Antibody Fv variants against a DUF6900 domain-containing protein

Target, a DUF6900 domain-containing protein from Alphaproteobacteria: MQLTPGDDAMPDKTTPAKGPSEALLLEIATRHFHSIETLETQNSDRLDFHDVAVWAIRAALEAAYAAGHAAATKR

Starting Fv, with heavy chain (HC) and light chain (LC) each numbered sequentially: VH: QVQLQQWGAGLLKPSETLSLTCAVYGGSLSGSWWSWIRQPPGKGLEWIGEIDSGRNTNYNPSLKSRVTMSVDTSKNQFSLKVSSVTAADTAVYFCARLPNFIYALDVWGKGTTVTVSS VL: QSVLTQPPSASGTPGQRVSISCSGSSSNIGKTLVWWYQQLPGTAPKLLIFLNDERPSGVPDRFSGSKSGTSASLAISGLRSEDEADYYCAAFDPSLRASVFGTGTKVTVL

Backbone model:
């Protein structure tokens, strides 16, 4: 991933690294949360609200953290 | 470096239960899903299912009624059972690791040949 | 029923580029990521490409992956005789809560 010159020529000062891809976030979510097939709102409480287990939340957060760490060390 | 060693009965009669075990060396069961994949002679790979250290499972829908997976955290092992086998269950069975981060089957066992007599 | 479709075979001469398609659906490749596995004769599969286009350590850069829409592709440039193997794509289908493999492609080096 390359940053453009100008306002992001020095991205490590105040600009955080770019987040993980939407596809990777969805991969993590769908693997750990049984009822989730999308992270986009479907504009319906029935489709947007999910009961999830705390151990699944921990696993997903740990996976996202590992992905962020790996992305930062690749630069 | 993680390594997988697998074993189980290789010759079964129809209606028996296939039972395979995979031991994990050089790593923990946590932080990964643990998978079983099979390959009938001369055919492609078929995913059977996966289990994590908390005993959550995902199973191939076409096999789900006959498949049970389990973990033994004290022995660092996971296992597969397939009930009511037929000749169609004849295959090489592989265990494999699916780490939570890359979600790739990155370490594979060597395979166990299971033959169900006709 | 849920399977990723690959051509049954592909071939080339040494030094050529071979591409293998993997066709899925909006419920799998269209939503999530794609993996590729290489299986040499008589061996267990090994990981070749992960997260659409990443190579694990030890996989040469002549192997590359891509994904567009509901399809993915594996390319082998500079084809070598040791690339003669079966190749499988894979993806997770959240609607089934199941991983699905492609049908497999035998690559032959002529």
């Amino acid at each position: 991933m390359q940053l453009t010159p100008g306002d992001d020529a020095m991205p490590d000062k105040t600009t955080p690294a770019k987040g993980p891809s939407e596809a990777l976030l969805l991969e993590i979510a769908t693997r750990h949360f049984h009822s989730i097939e999308t992270l986009e709102t479907q504009n319906s409480d029935r489709l947007d609200f999910h009961d999830v287990a705390v151990w699944a939340i921990r696993a997903a957060l740990e996976a996202a953290y590992a992905a962020g760490h790996a992305a930062a060390t690749k630069r | 470096q993680v390594q997988l060693q697998q074993w189980g009965a290789g010759l079964l009669k129809p209606s028996e239960t296939l039972s395979l075990t995979c031991a994990v060396y050089g790593g923990s069961l946590s932080g990964s899903w643990w998978s079983w994949i099979r390959q009938p002679p001369g055919k492609g790979l078929e995913w059977i299912g996966e289990i994590d250290s908390g005993r959550n499972t995902n199973y191939n829908p076409s096999l789900k009624s006959r498949v049970t997976m389990s973990v033994d955290t004290s022995k660092n092992q996971f296992s597969l059972k397939v009930s009511s086998v037929t000749a169609a269950d004849t295959a090489v069975y592989f265990c494999a690791r699916l780490p939570n981060f890359i979600y790739a089957l990155d370490v594979w066992g060597k395979g166990t040949t299971v033959t169900v007599s006709s | 029923q849920s399977v990723l479709t690959q051509p049954p075979s592909a071939s080339g001469t040494p030094g050529q580029r071979v591409s293998i398609s993997c066709s899925g659906s909006s419920s799998n490749i269209g939503k999530t990521l794609v993996w590729w596995y290489q299986q040499l004769p008589g061996t267990a599969p090994k990981l070749l490409i992960f997260l659409n286009d990443e190579r694990p350590s030890g996989v040469p850069d002549r192997f590359s992956g891509s994904k567009s829409g509901t399809s993915a592709s594996l390319a082998i440039s500079g084809l070598r005789s040791e690339d003669e193997a079966d190749y499988y794509c894979a993806a997770f289908d959240p609607s089934l809560r199941a991983s699905v493999f492609g049908t497999g492609t035998k690559v032959t080096v002529l």

All structures and changes in binding described here were predicted, not measured.

Variant 1. Tyrosine went in place of HC Phe101, which lay against target Ala66, Ala67 and Ala70. It would seem that the change left predicted affinity about where it was, and the starting design was kept. Tyrosine covered the same alanines, whose methyl side chains presumably had nothing to offer the added hydroxyl.

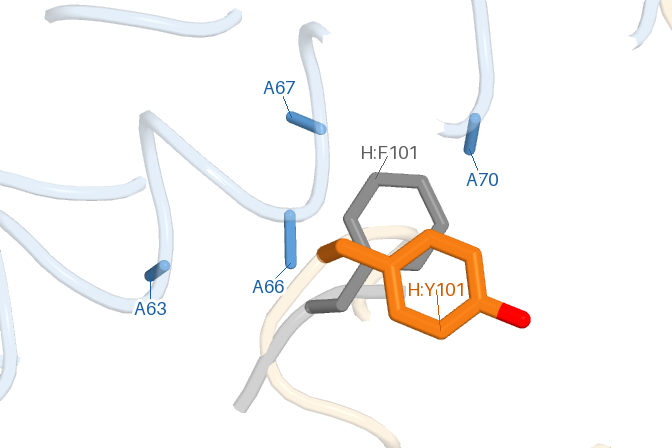
Tyrosine (orange) in place of HC Phe101 (gray), with target Ala63, Ala66, Ala67 and Ala70 (blue). Each close-up shows one of several predicted models, with close polar atoms joined by dashes; the text follows the consensus of the predictions, so the two can differ.

Variant 2. Isoleucine went in place of HC Asn100, and tyrosine in place of both LC Phe92 and LC Arg97. The asparagine had touched target His32, and the phenylalanine target Thr30 and Arg31. The arginine had hydrogen-bonded to target His34 and the backbone of Thr30 and Arg31. The prediction read: probably a worse binder. The set was dropped, and with no reliable binding geometry, contacts could not explain the decline.

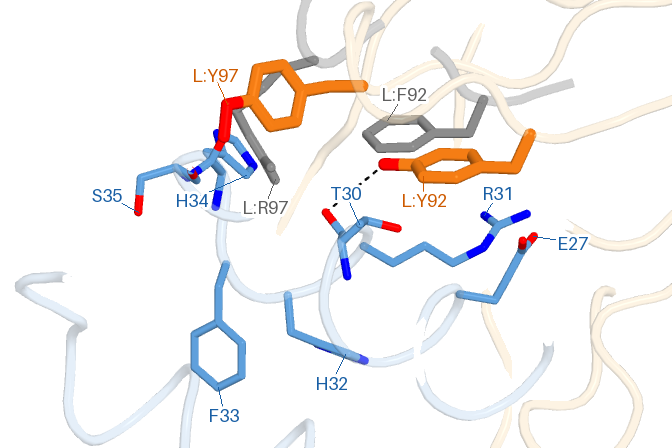
Tyrosines in place of LC Arg97 and LC Phe92, with target Glu27 and Thr30 through Ser35.

Variant 3. Glutamine went in place of HC Asn56, aspartate in place of HC Asn100 and threonine in place of HC Tyr103. On the target, the first had grazed Trp55, the second had touched His32, and the tyrosine had lain against Glu27, Ile28 and Arg31 while hydrogen-bonding to His32. Once these changes were introduced, the Fv became a tighter predicted binder and the best design so far. HC Gln56 brushed target His32, Trp55 and Ala56, HC Asp100 met target Ala63, and HC Thr103 touched target Leu24 and hydrogen-bonded to Glu27. HC Trp33 and HC Asn58 engaged target Arg31, and HC Thr57 reached target His34, while LC Lys31 lost its salt bridge to target Glu37 and LC Trp35 left target Glu27. Removing the bulky ring may have let the loops settle differently, but no change was isolated.

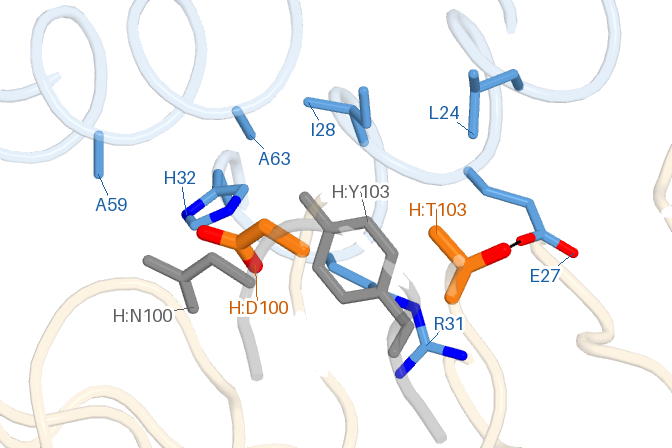
Threonine in place of HC Tyr103 and aspartate in place of HC Asn100, with target Leu24, Glu27, Arg31, His32 and Ala63.

Variant 4. Asparagine went in place of HC Thr57, whose backbone hydrogen-bonded to target His34. The Fv with this change was modelled as comparable to the best design so far, which stayed. The asparagine made no lasting target contact, suggesting that the bond had contributed little.

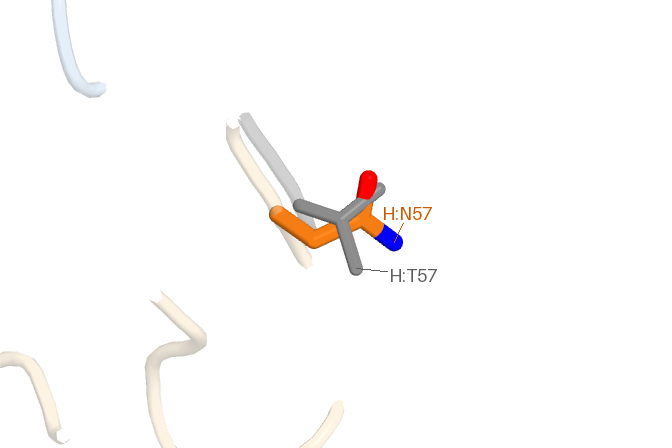
Asparagine in place of HC Thr57, with no target residue near enough to draw.

Variant 5. Lysine went in place of HC Thr103 and tyrosine in place of LC Arg97. The threonine had touched target Leu24 and bonded to Glu27; the arginine had rested on target His34 and bonded to the backbone of Thr30, Arg31 and Phe33. The pair appeared to leave predicted affinity far lower and was discarded. No dependable complex emerged. Tyrosine cannot reproduce arginine's spread of hydrogen-bond donors, a plausible cause, though the lysine may also have mattered.

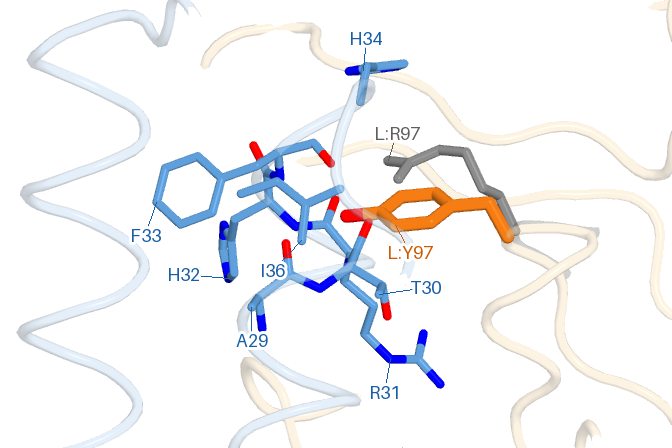
Tyrosine in place of LC Arg97, laid onto the earlier design's pose, with target Ala29 through His34 and Ile36.

Variant 6. Histidine went in place of LC Leu33, which contacted target Ala23, Leu24 and Glu27 and bonded to the last through its own backbone. The computed verdict was probably a neutral change, and leucine stayed. Histidine still touched target Ala23 and Leu24 and hydrogen-bonded to Ser21. The Fv shifted, bringing HC Phe101 onto target Ile28 and Arg31 as HC Trp33 and HC Leu98 left that arginine. Gains and losses may have cancelled.

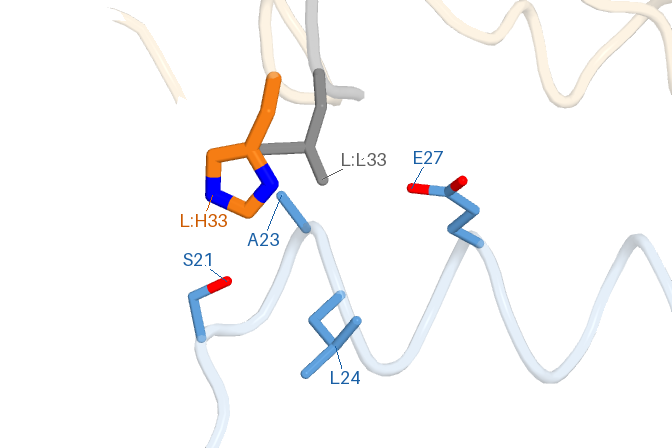
Histidine in place of LC Leu33, with target Ser21, Ala23, Leu24 and Glu27.

Variant 7. Glutamate went in place of the same LC Leu33, beside target Ala23, Leu24 and Glu27. Once it was introduced, the Fv was predicted to bind neither more tightly nor more weakly, and the change was not kept. Glutamate bonded to target Ser21 and touched Ala23. LC Phe92 gained target Thr30, while LC Thr32 lost target Glu27. The position apparently tolerated trading nonpolar contact for a hydrogen bond.

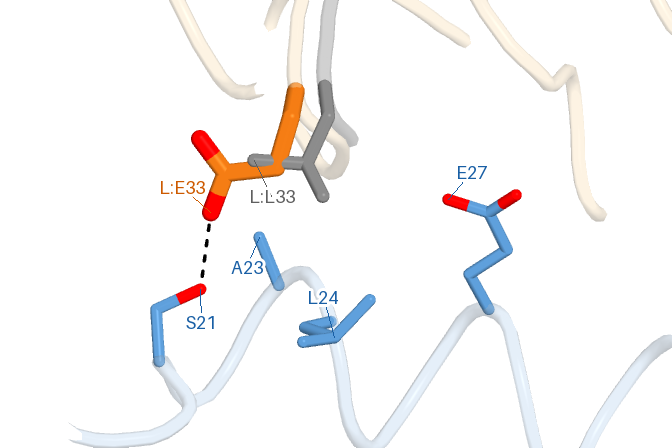
Glutamate in place of LC Leu33, with target Ser21, Ala23, Leu24 and Glu27.

Variant 8. Aspartate went in place of LC Ser99, a CDR-L3 residue hydrogen-bonded to target Arg31. This Fv was a stronger predicted hit than the best design so far and succeeded it. The hydrogen bond became a salt bridge, and pairing a carboxylate with the positively charged arginine was the likely benefit. LC Phe92 also gained target Thr30 and LC Pro94 gained target Glu37, while LC Leu33 stopped leaning on target Glu27.

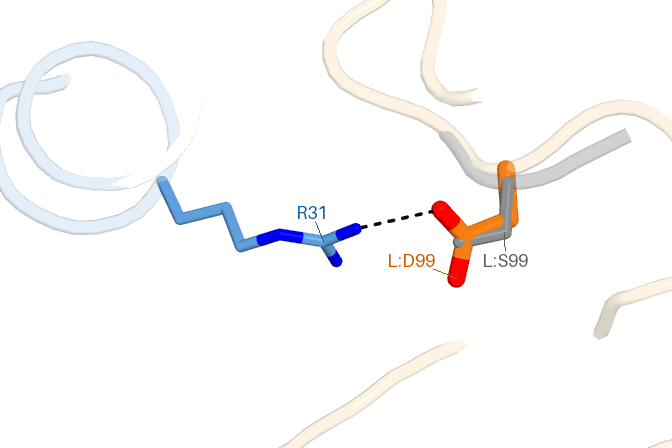
Aspartate in place of LC Ser99, with target Arg31.

Variant 9. Tyrosine went in place of HC Phe101, which covered target Ala66, Ala67 and Ala70, and asparagine in place of LC Thr32, which touched target Glu27. It would seem that the pair lowered predicted affinity, and neither was retained. Both new residues kept those contacts, HC Trp33 gained a hydrogen bond to target His32, and LC Pro94 lost target Leu26. None of this clearly explained the decline. The tyrosine had been neutral alone, hinting at the asparagine, but that was in a different background.

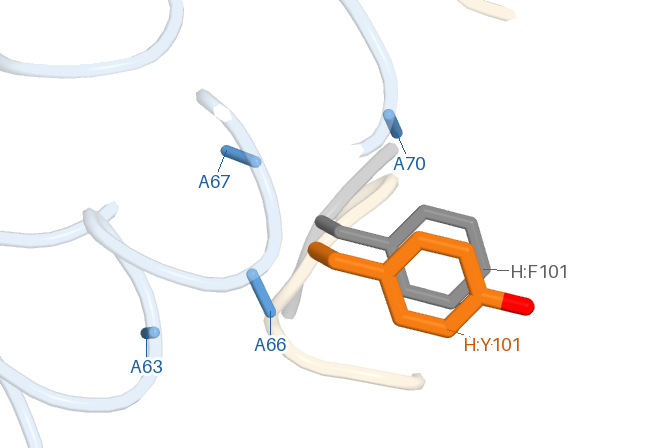
Tyrosine in place of HC Phe101, with target Ala63, Ala66, Ala67 and Ala70.

Variant 10. Histidine went in place of LC Phe92 and glutamate in place of LC Arg97. The ring had lain on target Glu27, Thr30 and Arg31, and the arginine had bonded to the target backbone at Thr30, Arg31, Phe33 and His34. The prediction read: probably a far worse binder. The variant could not be placed reliably on the target and was dropped. Backbone carbonyls at a helix end favor positive hydrogen-bond donors, so glutamate was probably a poor match, although its effect was not separated from the histidine's.

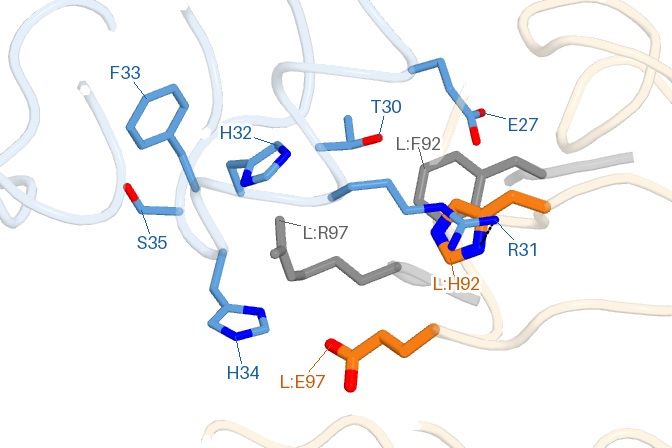
Glutamate in place of LC Arg97 and histidine in place of LC Phe92, with target Glu27 and Thr30 through Ser35.

Variant 11. Glutamate went in place of HC Asn58, a CDR-H2 residue hydrogen-bonded to the backbone of target Arg31. With this change, the Fv became a much weaker binder in the model, so asparagine stayed. Glutamate bonded to target His34 instead. HC Thr103 lost target Leu24, and LC Pro94 lost target Leu26 and Glu37. An amide can donate a hydrogen bond to a backbone carbonyl whereas a carboxylate cannot, which may have unsettled the wider interface.

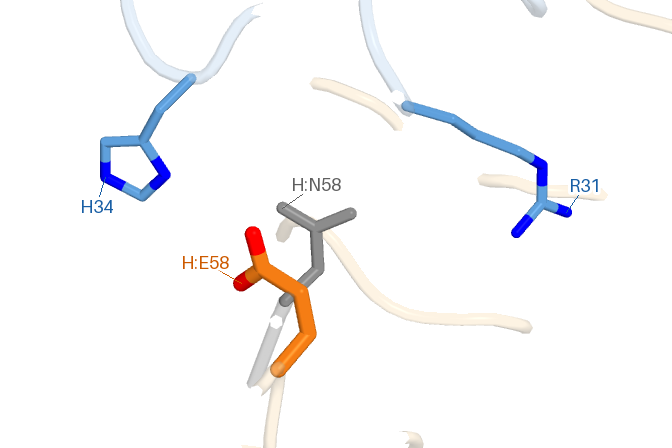
Glutamate in place of HC Asn58, with target Arg31 and His34.

Variant 12. Serine went in place of HC Thr103, which touched target Leu24 and Glu27 and hydrogen-bonded to the latter. The result was a predicted hit comparable to the best design so far, and threonine remained. Serine kept only the hydrogen bond, suggesting that threonine's methyl group was dispensable.

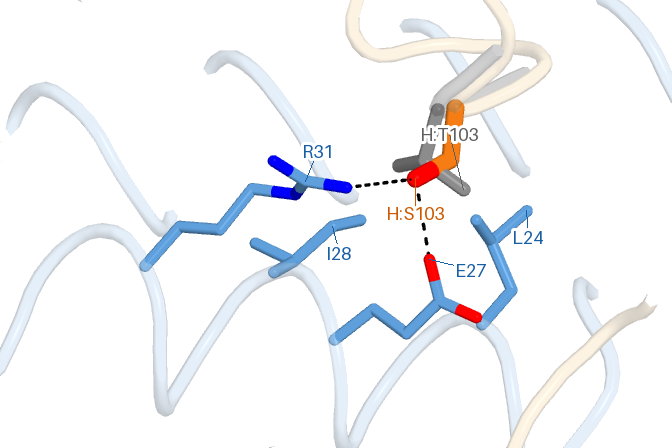
Serine in place of HC Thr103, with target Leu24, Glu27, Ile28 and Arg31.

Variant 13. CDR-H3 received valine in place of HC Asp100, leucine in place of HC Phe101 and glutamate in place of HC Thr103. On the target, the aspartate had contacted His32 and Ala63, the phenylalanine Ala66, Ala67 and Ala70, and the threonine Leu24 and Glu27. Together the changes seemed to leave computed affinity far lower, and they were set aside. The geometry was too uncertain to assign contacts. Repulsion between the new glutamate and target Glu27 was one possible cause.

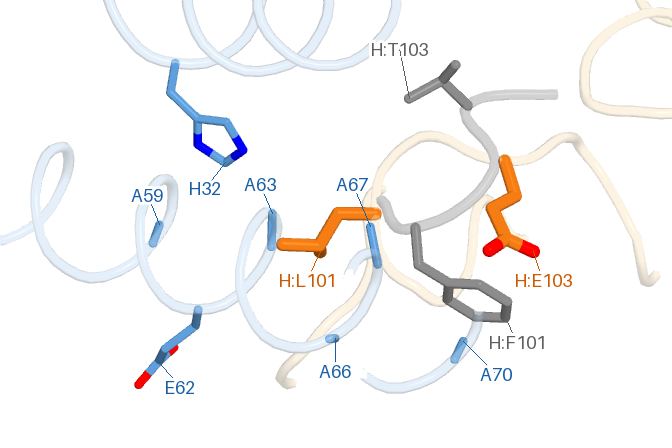
Glutamate in place of HC Thr103 and leucine in place of HC Phe101, with target His32, Ala63, Ala66, Ala67 and Ala70.

Variant 14. Leucine went in place of HC Phe101, on target Ala66, Ala67 and Ala70, and serine in place of LC Phe92, on target Glu27, Thr30 and Arg31. The computed verdict was probably a worse binder, and both rings stayed. Leucine lost target Ala67, and serine kept only target Glu27. LC Thr32 and LC Leu33 lost contacts with that glutamate, though HC Trp33 gained a bond to target His32. The smaller side chains probably covered the helices less well, with neither singled out.

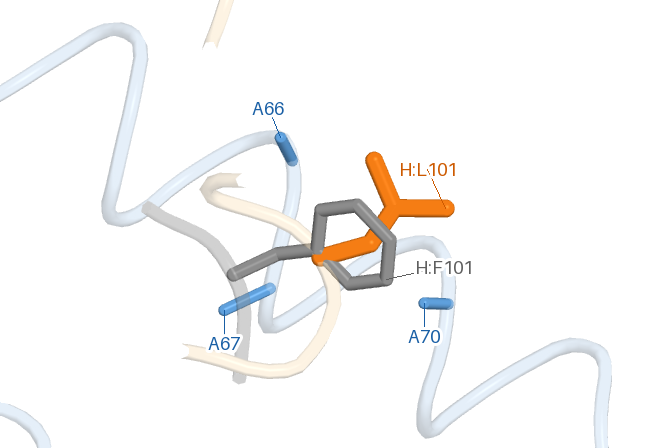
Leucine in place of HC Phe101, with target Ala66, Ala67 and Ala70.

Variant 15. Asparagine went in place of HC Asp52, which grazed target His32, and aspartate in place of LC Leu51, which had no persistent target contact. Once both were introduced, the Fv became a tighter predicted binder, and both were kept. Their own contacts were unchanged. Elsewhere, HC Glu50 settled against target Arg31 and HC Gln56 bonded to the backbone of target His32, while HC Phe101 left target Ala66 and Ala67 and LC Pro94 left target Glu37. The benefit was presumably indirect and could not be assigned to either change.

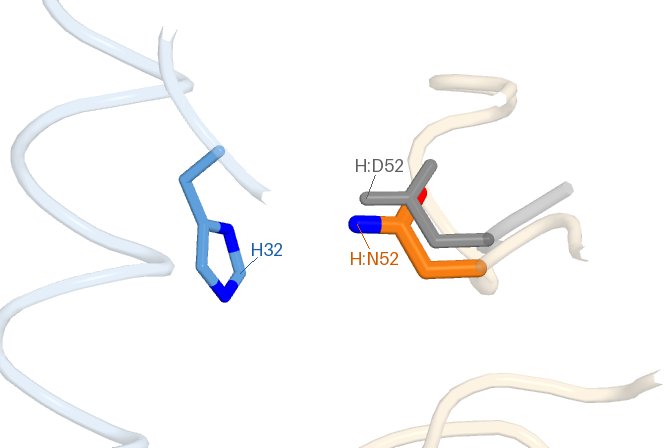
Asparagine in place of HC Asp52, with target His32.

Variant 15 was the best overall, predicted to bind far better than the start, with moderate confidence in its modelled interface. Its sequence: VH: QVQLQQWGAGLLKPSETLSLTCAVYGGSLSGSWWSWIRQPPGKGLEWIGEINSGRQTNYNPSLKSRVTMSVDTSKNQFSLKVSSVTAADTAVYFCARLPDFITALDVWGKGTTVTVSS VL: QSVLTQPPSASGTPGQRVSISCSGSSSNIGKTLVWWYQQLPGTAPKLLIFDNDERPSGVPDRFSGSKSGTSASLAISGLRSEDEADYYCAAFDPSLRADVFGTGTKVTVL

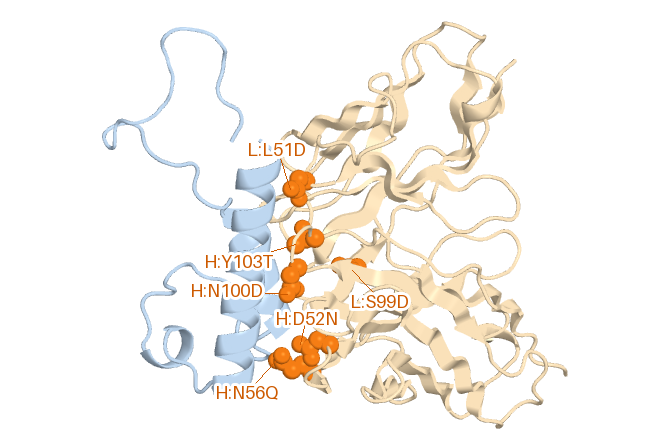
The final complex, with the target pale blue, the binder pale orange and side chains that differ from the start as orange spheres.

The predictions favored a binder built around target Arg31 and the end of its helix. Acidic side chains at LC 99 and HC 50 paired with that arginine, while HC Trp33, HC Leu98 and LC Phe92 gave it large nonpolar neighbors. Hydrogen-bond donors, namely LC Arg97 and the amides of HC Asn58 and HC Gln56, held the adjacent target backbone. Farther out, LC Pro94 rested on target Leu26 and Thr30, HC Asp100 on target Ala63, and LC Glu54 paired with target Arg75. A small hydroxyl side chain suited HC 103, near target Leu24 and Glu27, while LC 33 and HC 57 tolerated the polar replacements tried.

The predictions argued most directly against glutamate at HC 58. On the evidence of combined changes only, they also disfavored replacing LC Arg97 or LC Phe92, putting a long charged side chain at HC 103, and using leucine at HC 101 or asparagine at LC 32.